Reading an antibody interface with an Hfq-related protein

The antibody Fv studied here covers a helix, a stretch of strands and nearby loops on a bacterial Hfq-related domain-containing protein, a surface mixing lysines with aromatic and aliphatic side chains. Every structure and outcome here comes from computation, with no affinity ever measured.

Target: MNDLKGPSLSEIKQFIKDKIWVDFHTVNDKVFKGQIIWFDDSAFHINLENGQAITILRIAIVYYGKSQS

Starting antibody, our first lead: VH: QVQLVQSGAEVKKPGSSVKVSCKASGGSLRRSVVSWVRQAPGQGLEWMGGIIVIYDIANYAQKFQGRVTITADESTSTAYMELSSLRSEDTAVYYCARESLFAYYSSDPSDDDLMIWGQGTTVTVSS VL: QSALTQPASVSASPGQSITISCTGTSSDVRRFLYISWYQQHPGKAPKLLIFDNSKRPSGVSHRFSGSKSGNTASLTISGLQAEDEADYYCSSFPYPTDYVFGTGTKVTVL

Folding the sequences together gives this model.
Amino acid sequence: MNDLKGPSLSEIKQFIKDKIWVDFHTVNDKVFKGQIIWFDDSAFHINLENGQAITILRIAIVYYGKSQS
Amino acid sequence: QVQLVQSGAEVKKPGSSVKVSCKASGGSLRRSVVSWVRQAPGQGLEWMGGIIVIYDIANYAQKFQGRVTITADESTSTAYMELSSLRSEDTAVYYCARESLFAYYSSDPSDDDLMIWGQGTTVTVSS
Amino acid sequence: QSALTQPASVSASPGQSITISCTGTSSDVRRFLYISWYQQHPGKAPKLLIFDNSKRPSGVSHRFSGSKSGNTASLTISGLQAEDEADYYCSSFPYPTDYVFGTGTKVTVL
Repeated sequence: MNDLKGPSLSEIKQFIKDKIWVDFHTVNDKVFKGQIIWFDDSAFHINLENGQAITILRIAIVYYGKSQS
Repeated sequence: QVQLVQSGAEVKKPGSSVKVSCKASGGSLRRSVVSWVRQAPGQGLEWMGGIIVIYDIANYAQKFQGRVTITADESTSTAYMELSSLRSEDTAVYYCARESLFAYYSSDPSDDDLMIWGQGTTVTVSS
Repeated sequence: QSALTQPASVSASPGQSITISCTGTSSDVRRFLYISWYQQHPGKAPKLLIFDNSKRPSGVSHRFSGSKSGNTASLTISGLQAEDEADYYCSSFPYPTDYVFGTGTKVTVL
């Protein structure tokens, strides 16, 4: 299934524009908190609080959303 | 090898607007972050804003918010910066600069991913 | 707004080494994590010398080296040559479309 143009793409673009901190909940219950640098159909490339950048594969993500304070 | 070629020098009156173009040759801007940086005579480099071309996301330095608009036309590989309500202190050389979005925090970017600069466009604002 | 602070000028004789400092004041650790350096000769566009604190693009002389310790990044020019006389800027880009430049340093070769 193709990643559709619409609310999910617009939300991610808004997260990038506003430098939103996002929690990525992965299949092993590990949570990565970061700001999205780029994304494509397969992955998110994010910058963590310590400045390290990682690429998280979409297939490994259960859900994601704005980090709560 | 991507090269950036900017539009020619402009002389403008206070209160008018200027739109500077920045054309990439030898490659596309789609995967790029394009920044606009100005330099007043005898002064340092001042970042004005930038655009993530593939996502059409532009952000601006607070000083220029509301006066600057940065756009890109992917089909012509050209970025634009428009500065409105010109004042004499806007007299400067305006540079575009580009780097690869996907090389951000990459452990091993290629030379083509790194920041390159246009030749600069002199804008003179005088009565 | 908060800039990266550099000395206004540095000078030395040919063959000597100089070091240009770049100090950040932001509370956001990431705003000083990865520093680039640019060289600008009069009337010319800036040219990238160092990225990622210490990495050199192809074609940049090994006489240029970068380092970082704490809140201070440093550009060292060894074996100073006449063509090294230029303005030098550090910069930080913690996020796409979020850049800051240092105040700039004029290097004079005596």

H: and L: mark the antibody's heavy and light chains, and unprefixed residues belong to the target. Numbering is sequential along each chain, without an antibody scheme. Each variant is built on the current lead and compared with it.

Does L:p.Tyr34Arg, in CDR-L1, compromise recognition of the target?

Result: No, predicted recognition improves. The tyrosine only grazes Gly51, whereas the long, flexible arginine hydrogen-bonds to its backbone, a plausible source of the gain. This variant becomes the current lead.

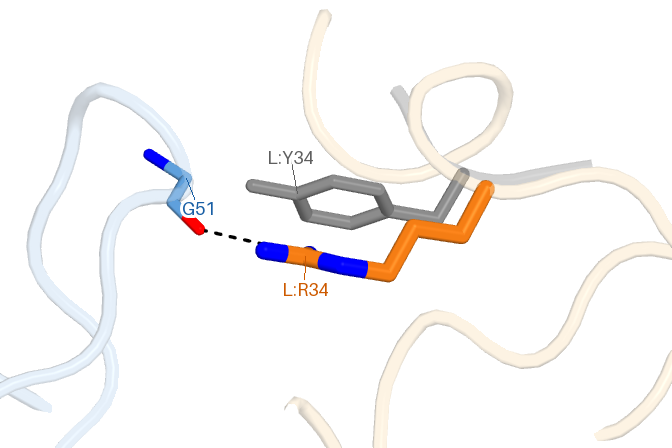
L:p.Tyr34Arg beside Gly51, with the old side chain gray, the new one orange and target residues blue. These views use one predicted model apiece and draw its polar contacts as dashes; the text counts only contacts that most of the models share.

With H:p.Tyr55Phe/L:p.Asp98Ser, would the binder hold the target more firmly?

Result: No, far less firmly in the prediction. In CDR-H2, H:Tyr55 lies against Lys13, Ile16, Trp38 and Phe39 and hydrogen-bonds to the Phe39 backbone. In CDR-L3, L:Asp98 forms a salt bridge with Lys19. The variant removes both hydroxyl and charge and cannot be placed reliably. Either loss could be responsible.

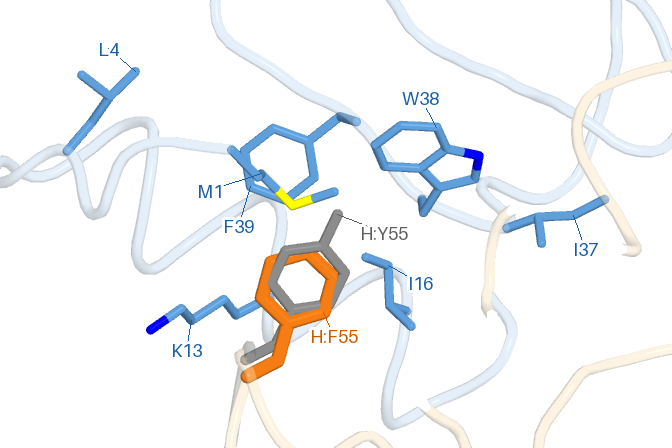
H:p.Tyr55Phe near Lys13, Ile16, Trp38 and Phe39.

Tighter or looser binding after H:p.Glu99Val/L:p.Tyr95Leu?

Result: Tighter, as modelled. Neither residue at H:99, in CDR-H3, keeps contact with the target. In CDR-L3, leucine retains the tyrosine's contacts with Lys19 and Gln35 but gives up Ile16 and the Ile36 backbone hydrogen bond. Meanwhile, the L:Thr97 backbone gains a bond to Lys19. This comparison cannot divide the credit, and both substitutions enter the lead.

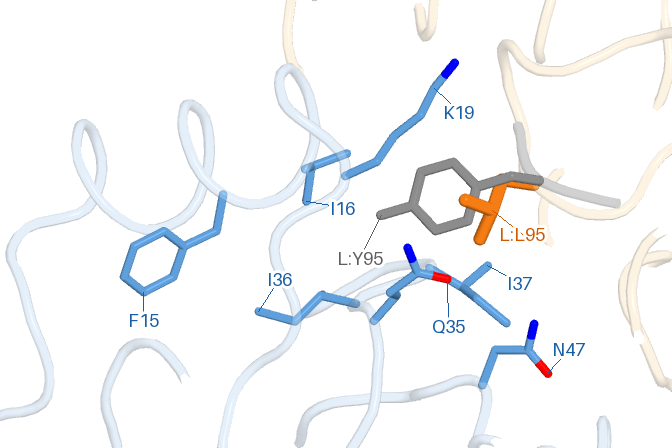
L:p.Tyr95Leu near Ile16, Lys19, Gln35 and Ile36.

What follows for target engagement from L:p.Arg31Lys, in CDR-L1?

Result: Stronger engagement is predicted. Neither side chain has a lasting target contact, so the effect is presumably indirect. Nearby, L:Arg34 gains a hydrogen bond to Asn47 while L:Arg30 loses one to Gln35. The lysine is carried forward.

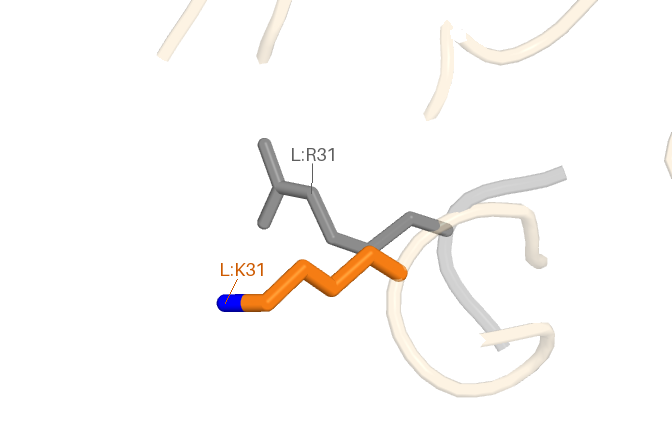
L:p.Arg31Lys, with no target residue close enough to draw.

What verdict would you give H:p.Phe102Pro/H:p.Tyr105Phe, both in CDR-H3?

Result: Unfavourable; computed binding falls steeply. H:Phe102 rests against Trp38, which proline hardly reaches. At H:105, phenylalanine keeps Ile37 and adds Trp38 and His45. Lost aromatic packing or proline's backbone constraint may outweigh those additions, though the pair alone cannot tell us.

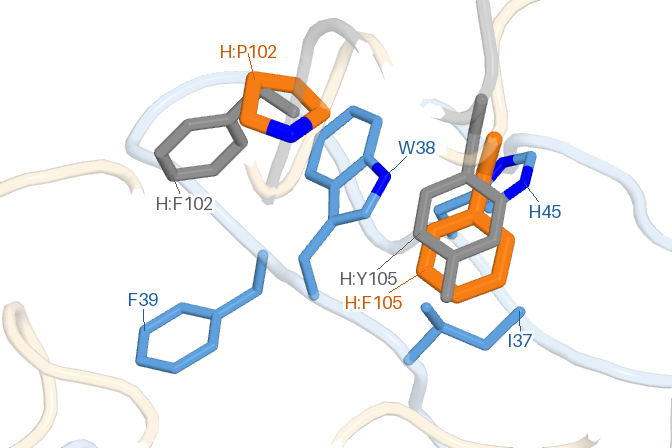
H:p.Phe102Pro/H:p.Tyr105Phe near Ile37, Trp38, Phe39 and His45.

Does H:p.Tyr55Val compromise recognition?

Result: Yes, predicted recognition is severely compromised, and no trustworthy binding arrangement emerges. Valine is hydrophobic, but probably too short to bridge the helix and strand as tyrosine does, and its side chain cannot bond to the Phe39 backbone.

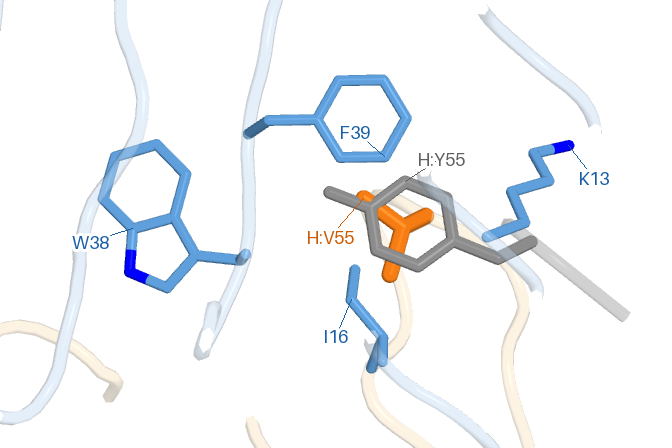
H:p.Tyr55Val near Lys13, Ile16, Trp38 and Phe39.

Would H:p.Tyr55Val/H:p.Phe102Ala give a firmer hold?

Result: No, a much weaker one is expected. Both rings that meet Trp38 are removed, and the docking is again uncertain. Since valine alone already does this, we learn little about the alanine.

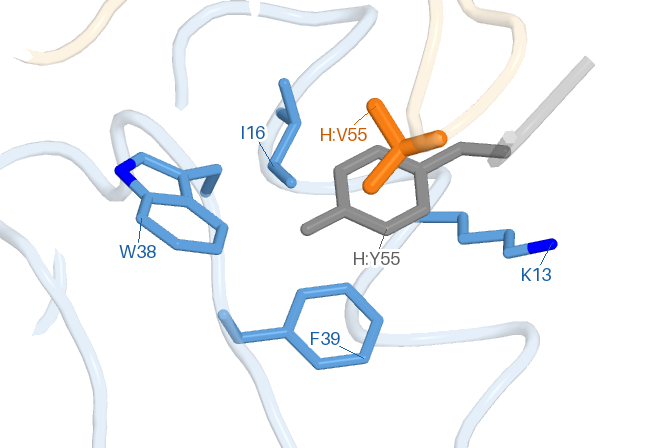
The H:p.Tyr55Val substitution of this pair, near Lys13, Ile16, Trp38 and Phe39.

Tighter or looser after L:p.Pro96Phe, in CDR-L3?

Result: Much looser, by prediction. Both residues lie against Ile37, but the variant loses the hydrogen bond from the L:Pro94 backbone to Asn47. Proline's rigidity may hold the loop in a shape that phenylalanine does not maintain.

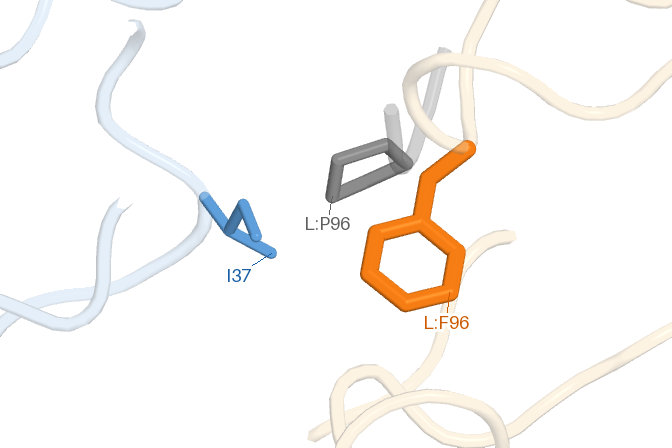
L:p.Pro96Phe beside Ile37.

What is the consequence of H:p.Asn59Ser, in CDR-H2, for engagement?

Result: Probably weaker engagement, the model says. The asparagine amide hydrogen-bonds to both the backbone and side chain of Lys17. Serine merely brushes Lys17 and Lys19, apparently too short to make those bonds.

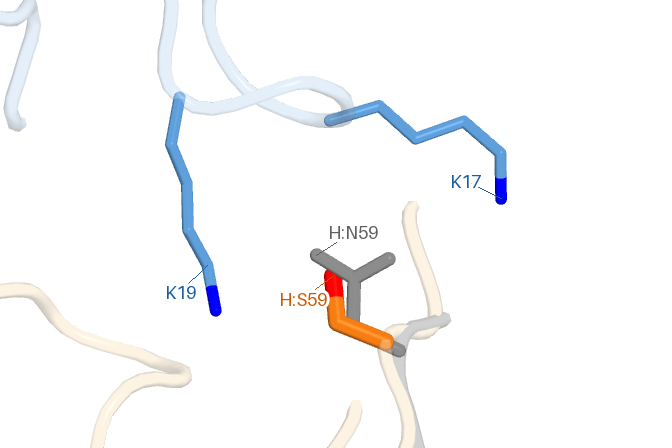
H:p.Asn59Ser near Lys17 and Lys19.

And your verdict on H:p.Asn59Tyr?

Result: Unfavourable; predicted binding drops sharply. Tyrosine finds no stable contact, and the neighbouring H:Ala58 backbone loses its own bond to Lys17. L:Arg34 also releases Asn47, although L:Arg30 gains contacts with Gln35 and Gly51. With smaller and larger polar residues both faring worse, the amide's geometry seems to matter.

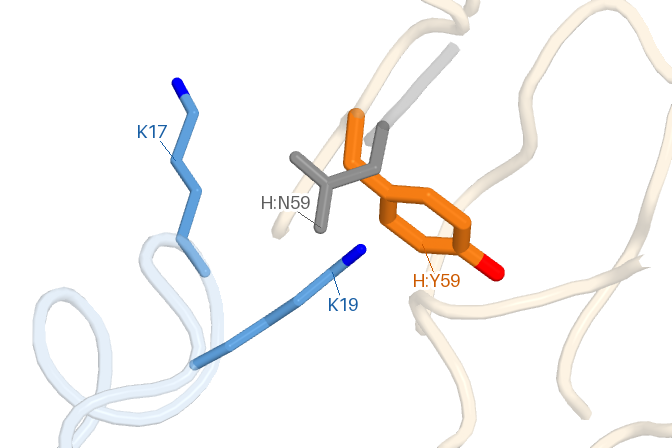
H:p.Asn59Tyr near Lys17 and Lys19.

Does L:p.Leu95Phe compromise recognition?

Result: Yes, heavily, according to the calculation. Phenylalanine keeps Lys19 and reaches Ile16 and Ile36, but gives up leucine's contact with Gln35. A rigid ring may fit here less comfortably than a branched chain, although the contacts do not explain so large a loss.

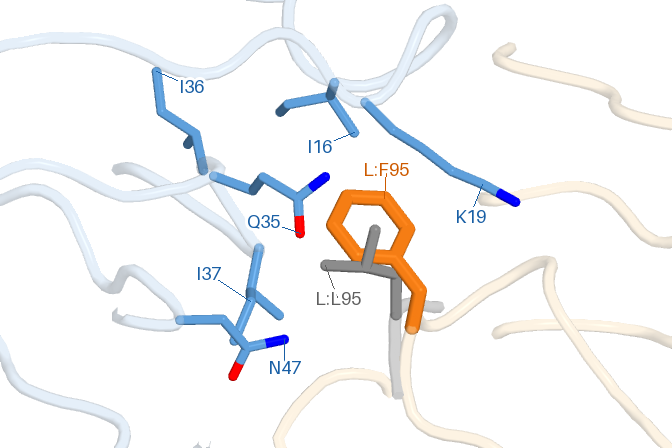
L:p.Leu95Phe near Ile16, Lys19, Gln35 and Ile36.

With L:p.Arg34Leu, would the binder hold on more firmly?

Result: No, less firmly, as computed. Arginine hydrogen-bonds to Asn47, while leucine makes no persistent contact. This part of the target appears to reward a long hydrogen-bond donor over a hydrophobic group.

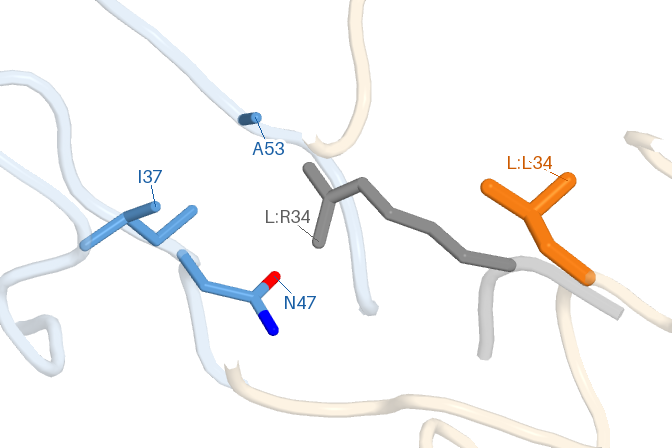
L:p.Arg34Leu near Ile37, Asn47 and Ala53.

Tighter or looser after L:p.Leu95Tyr, which restores the starting residue?

Result: Far looser in the model. Tyrosine keeps Lys19 and Gln35 and adds hydrogen bonds to the Ile16 and Ile36 backbones, so the contacts alone would mislead us. Both aromatics do poorly in this lead, which suggests a preference for leucine's shape and supports its part in the earlier paired gain.

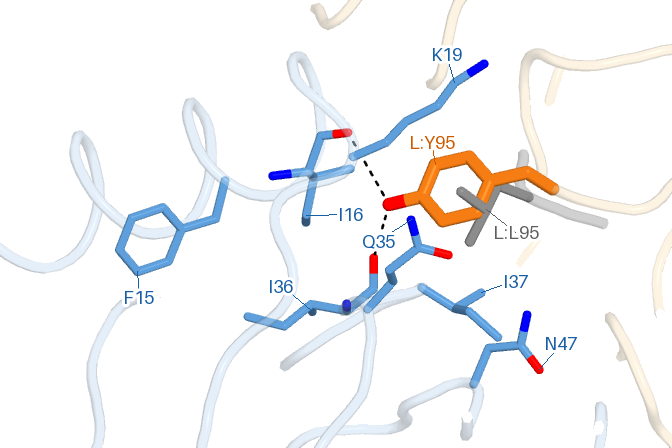
L:p.Leu95Tyr near Ile16, Lys19, Gln35 and Ile36.

What would you predict for engagement after H:p.Tyr105Phe alone?

Result: Stronger predicted engagement. The ring stays against Ile37, and the residue's backbone now hydrogen-bonds to His45. Shedding the hydroxyl may let it settle better on this hydrophobic patch. The earlier loss with H:p.Phe102Pro therefore points to the proline. This variant becomes the current lead.

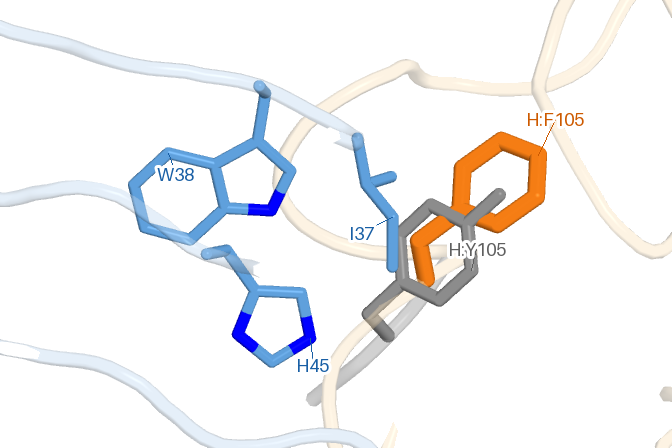
H:p.Tyr105Phe near Ile37, Trp38 and His45.

What verdict does H:p.Tyr55Ser earn?

Result: Unfavourable; modelled binding falls a long way. In the current lead, tyrosine touches Leu4, Lys13, Ile16 and Phe39 and still bonds to the Phe39 backbone. With serine, the complex cannot be modelled with confidence. A hydroxyl seems insufficient without the ring that positions it and supplies the packing.

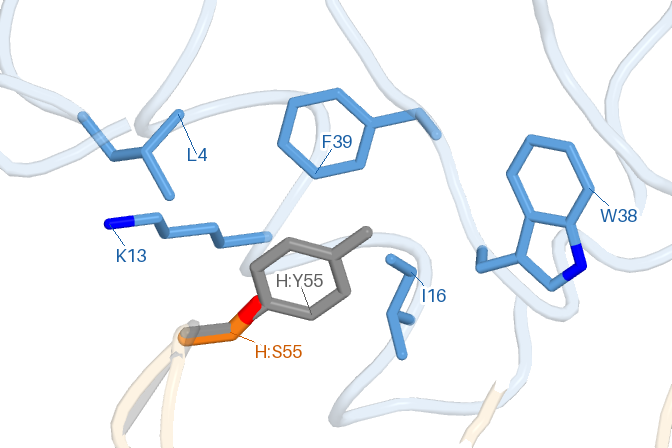
H:p.Tyr55Ser laid onto the earlier design's pose, near Leu4, Lys13, Ile16, Trp38 and Phe39.

Does L:p.Arg34Lys compromise recognition?

Result: Yes, predicted recognition suffers. Lysine keeps the charge but loses the Asn47 bond and has no regular partner. New contacts of H:Tyr55 with Trp38, and of L:Arg30 with Gln35 and Gly51, do not compensate. Arginine's reach and guanidinium group probably matter beyond charge alone.

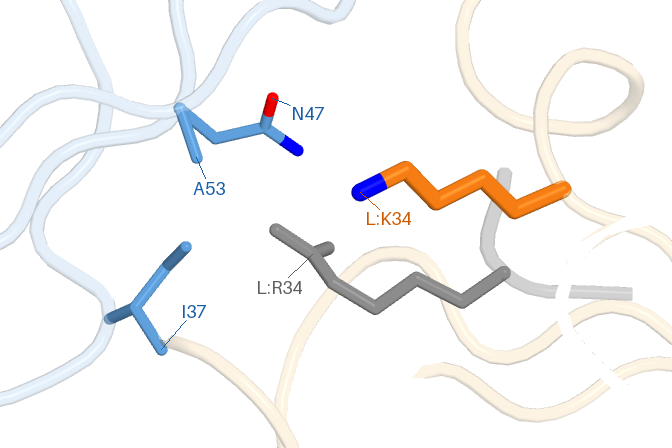
L:p.Arg34Lys near Ile37, Asn47 and Ala53.

Would H:p.Arg30Tyr, in CDR-H1, make the hold firmer?

Result: No, it is predicted to be about as firm as before. Arginine only skims Asn2 and tyrosine keeps no contact, as fits a peripheral position. H:Tyr55 picks up Trp38 without evident benefit, and the lead is unchanged.

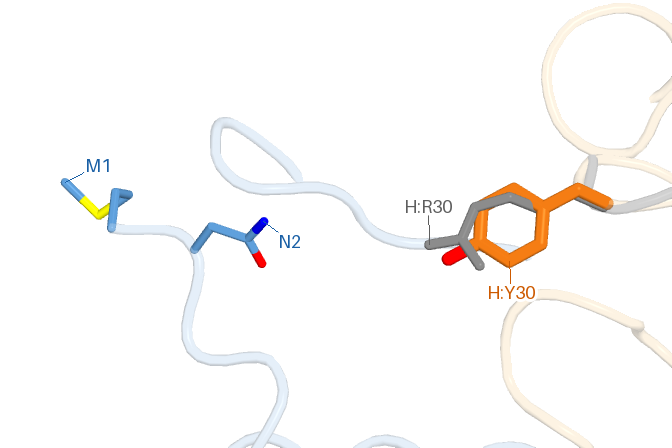
H:p.Arg30Tyr near Met1 and Asn2.

The best design overall carries H:p.Glu99Val/H:p.Tyr105Phe/L:p.Arg31Lys/L:p.Tyr34Arg/L:p.Tyr95Leu. It is predicted to bind far better than the starting antibody, with a confidently modelled interface.

Final antibody: VH: QVQLVQSGAEVKKPGSSVKVSCKASGGSLRRSVVSWVRQAPGQGLEWMGGIIVIYDIANYAQKFQGRVTITADESTSTAYMELSSLRSEDTAVYYCARVSLFAYFSSDPSDDDLMIWGQGTTVTVSS VL: QSALTQPASVSASPGQSITISCTGTSSDVRKFLRISWYQQHPGKAPKLLIFDNSKRPSGVSHRFSGSKSGNTASLTISGLQAEDEADYYCSSFPLPTDYVFGTGTKVTVL

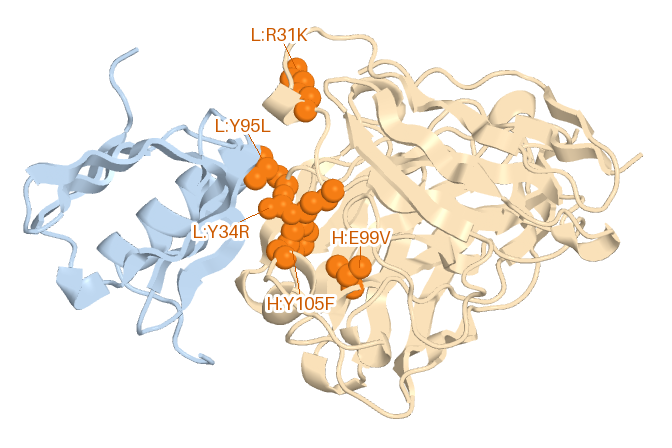
The whole final complex, target pale blue and binder pale orange, with side chains that differ from the start as orange spheres.

So what does this target want? At the helix, the predictions favour tyrosine at H:55, reaching from Lys13 and Ile16 to the Phe39 backbone, and asparagine at H:59 for Lys17. On the strands, they favour phenylalanine at H:102 against Trp38, with phenylalanine at H:105 and proline at L:96 against Ile37. They prefer leucine at L:95, between Lys19 and Gln35, and arginine at L:34 for Asn47. Lysine at L:31 seems to help indirectly, while valine at H:99 is never tested alone.

The predictions argue against small residues at H:55, serine or tyrosine at H:59, proline at H:102, aromatics at L:95 or L:96, and leucine or lysine at L:34. Throughout, they favour side chains that fit their site, since extra contacts or a conserved charge do not guarantee better computed binding.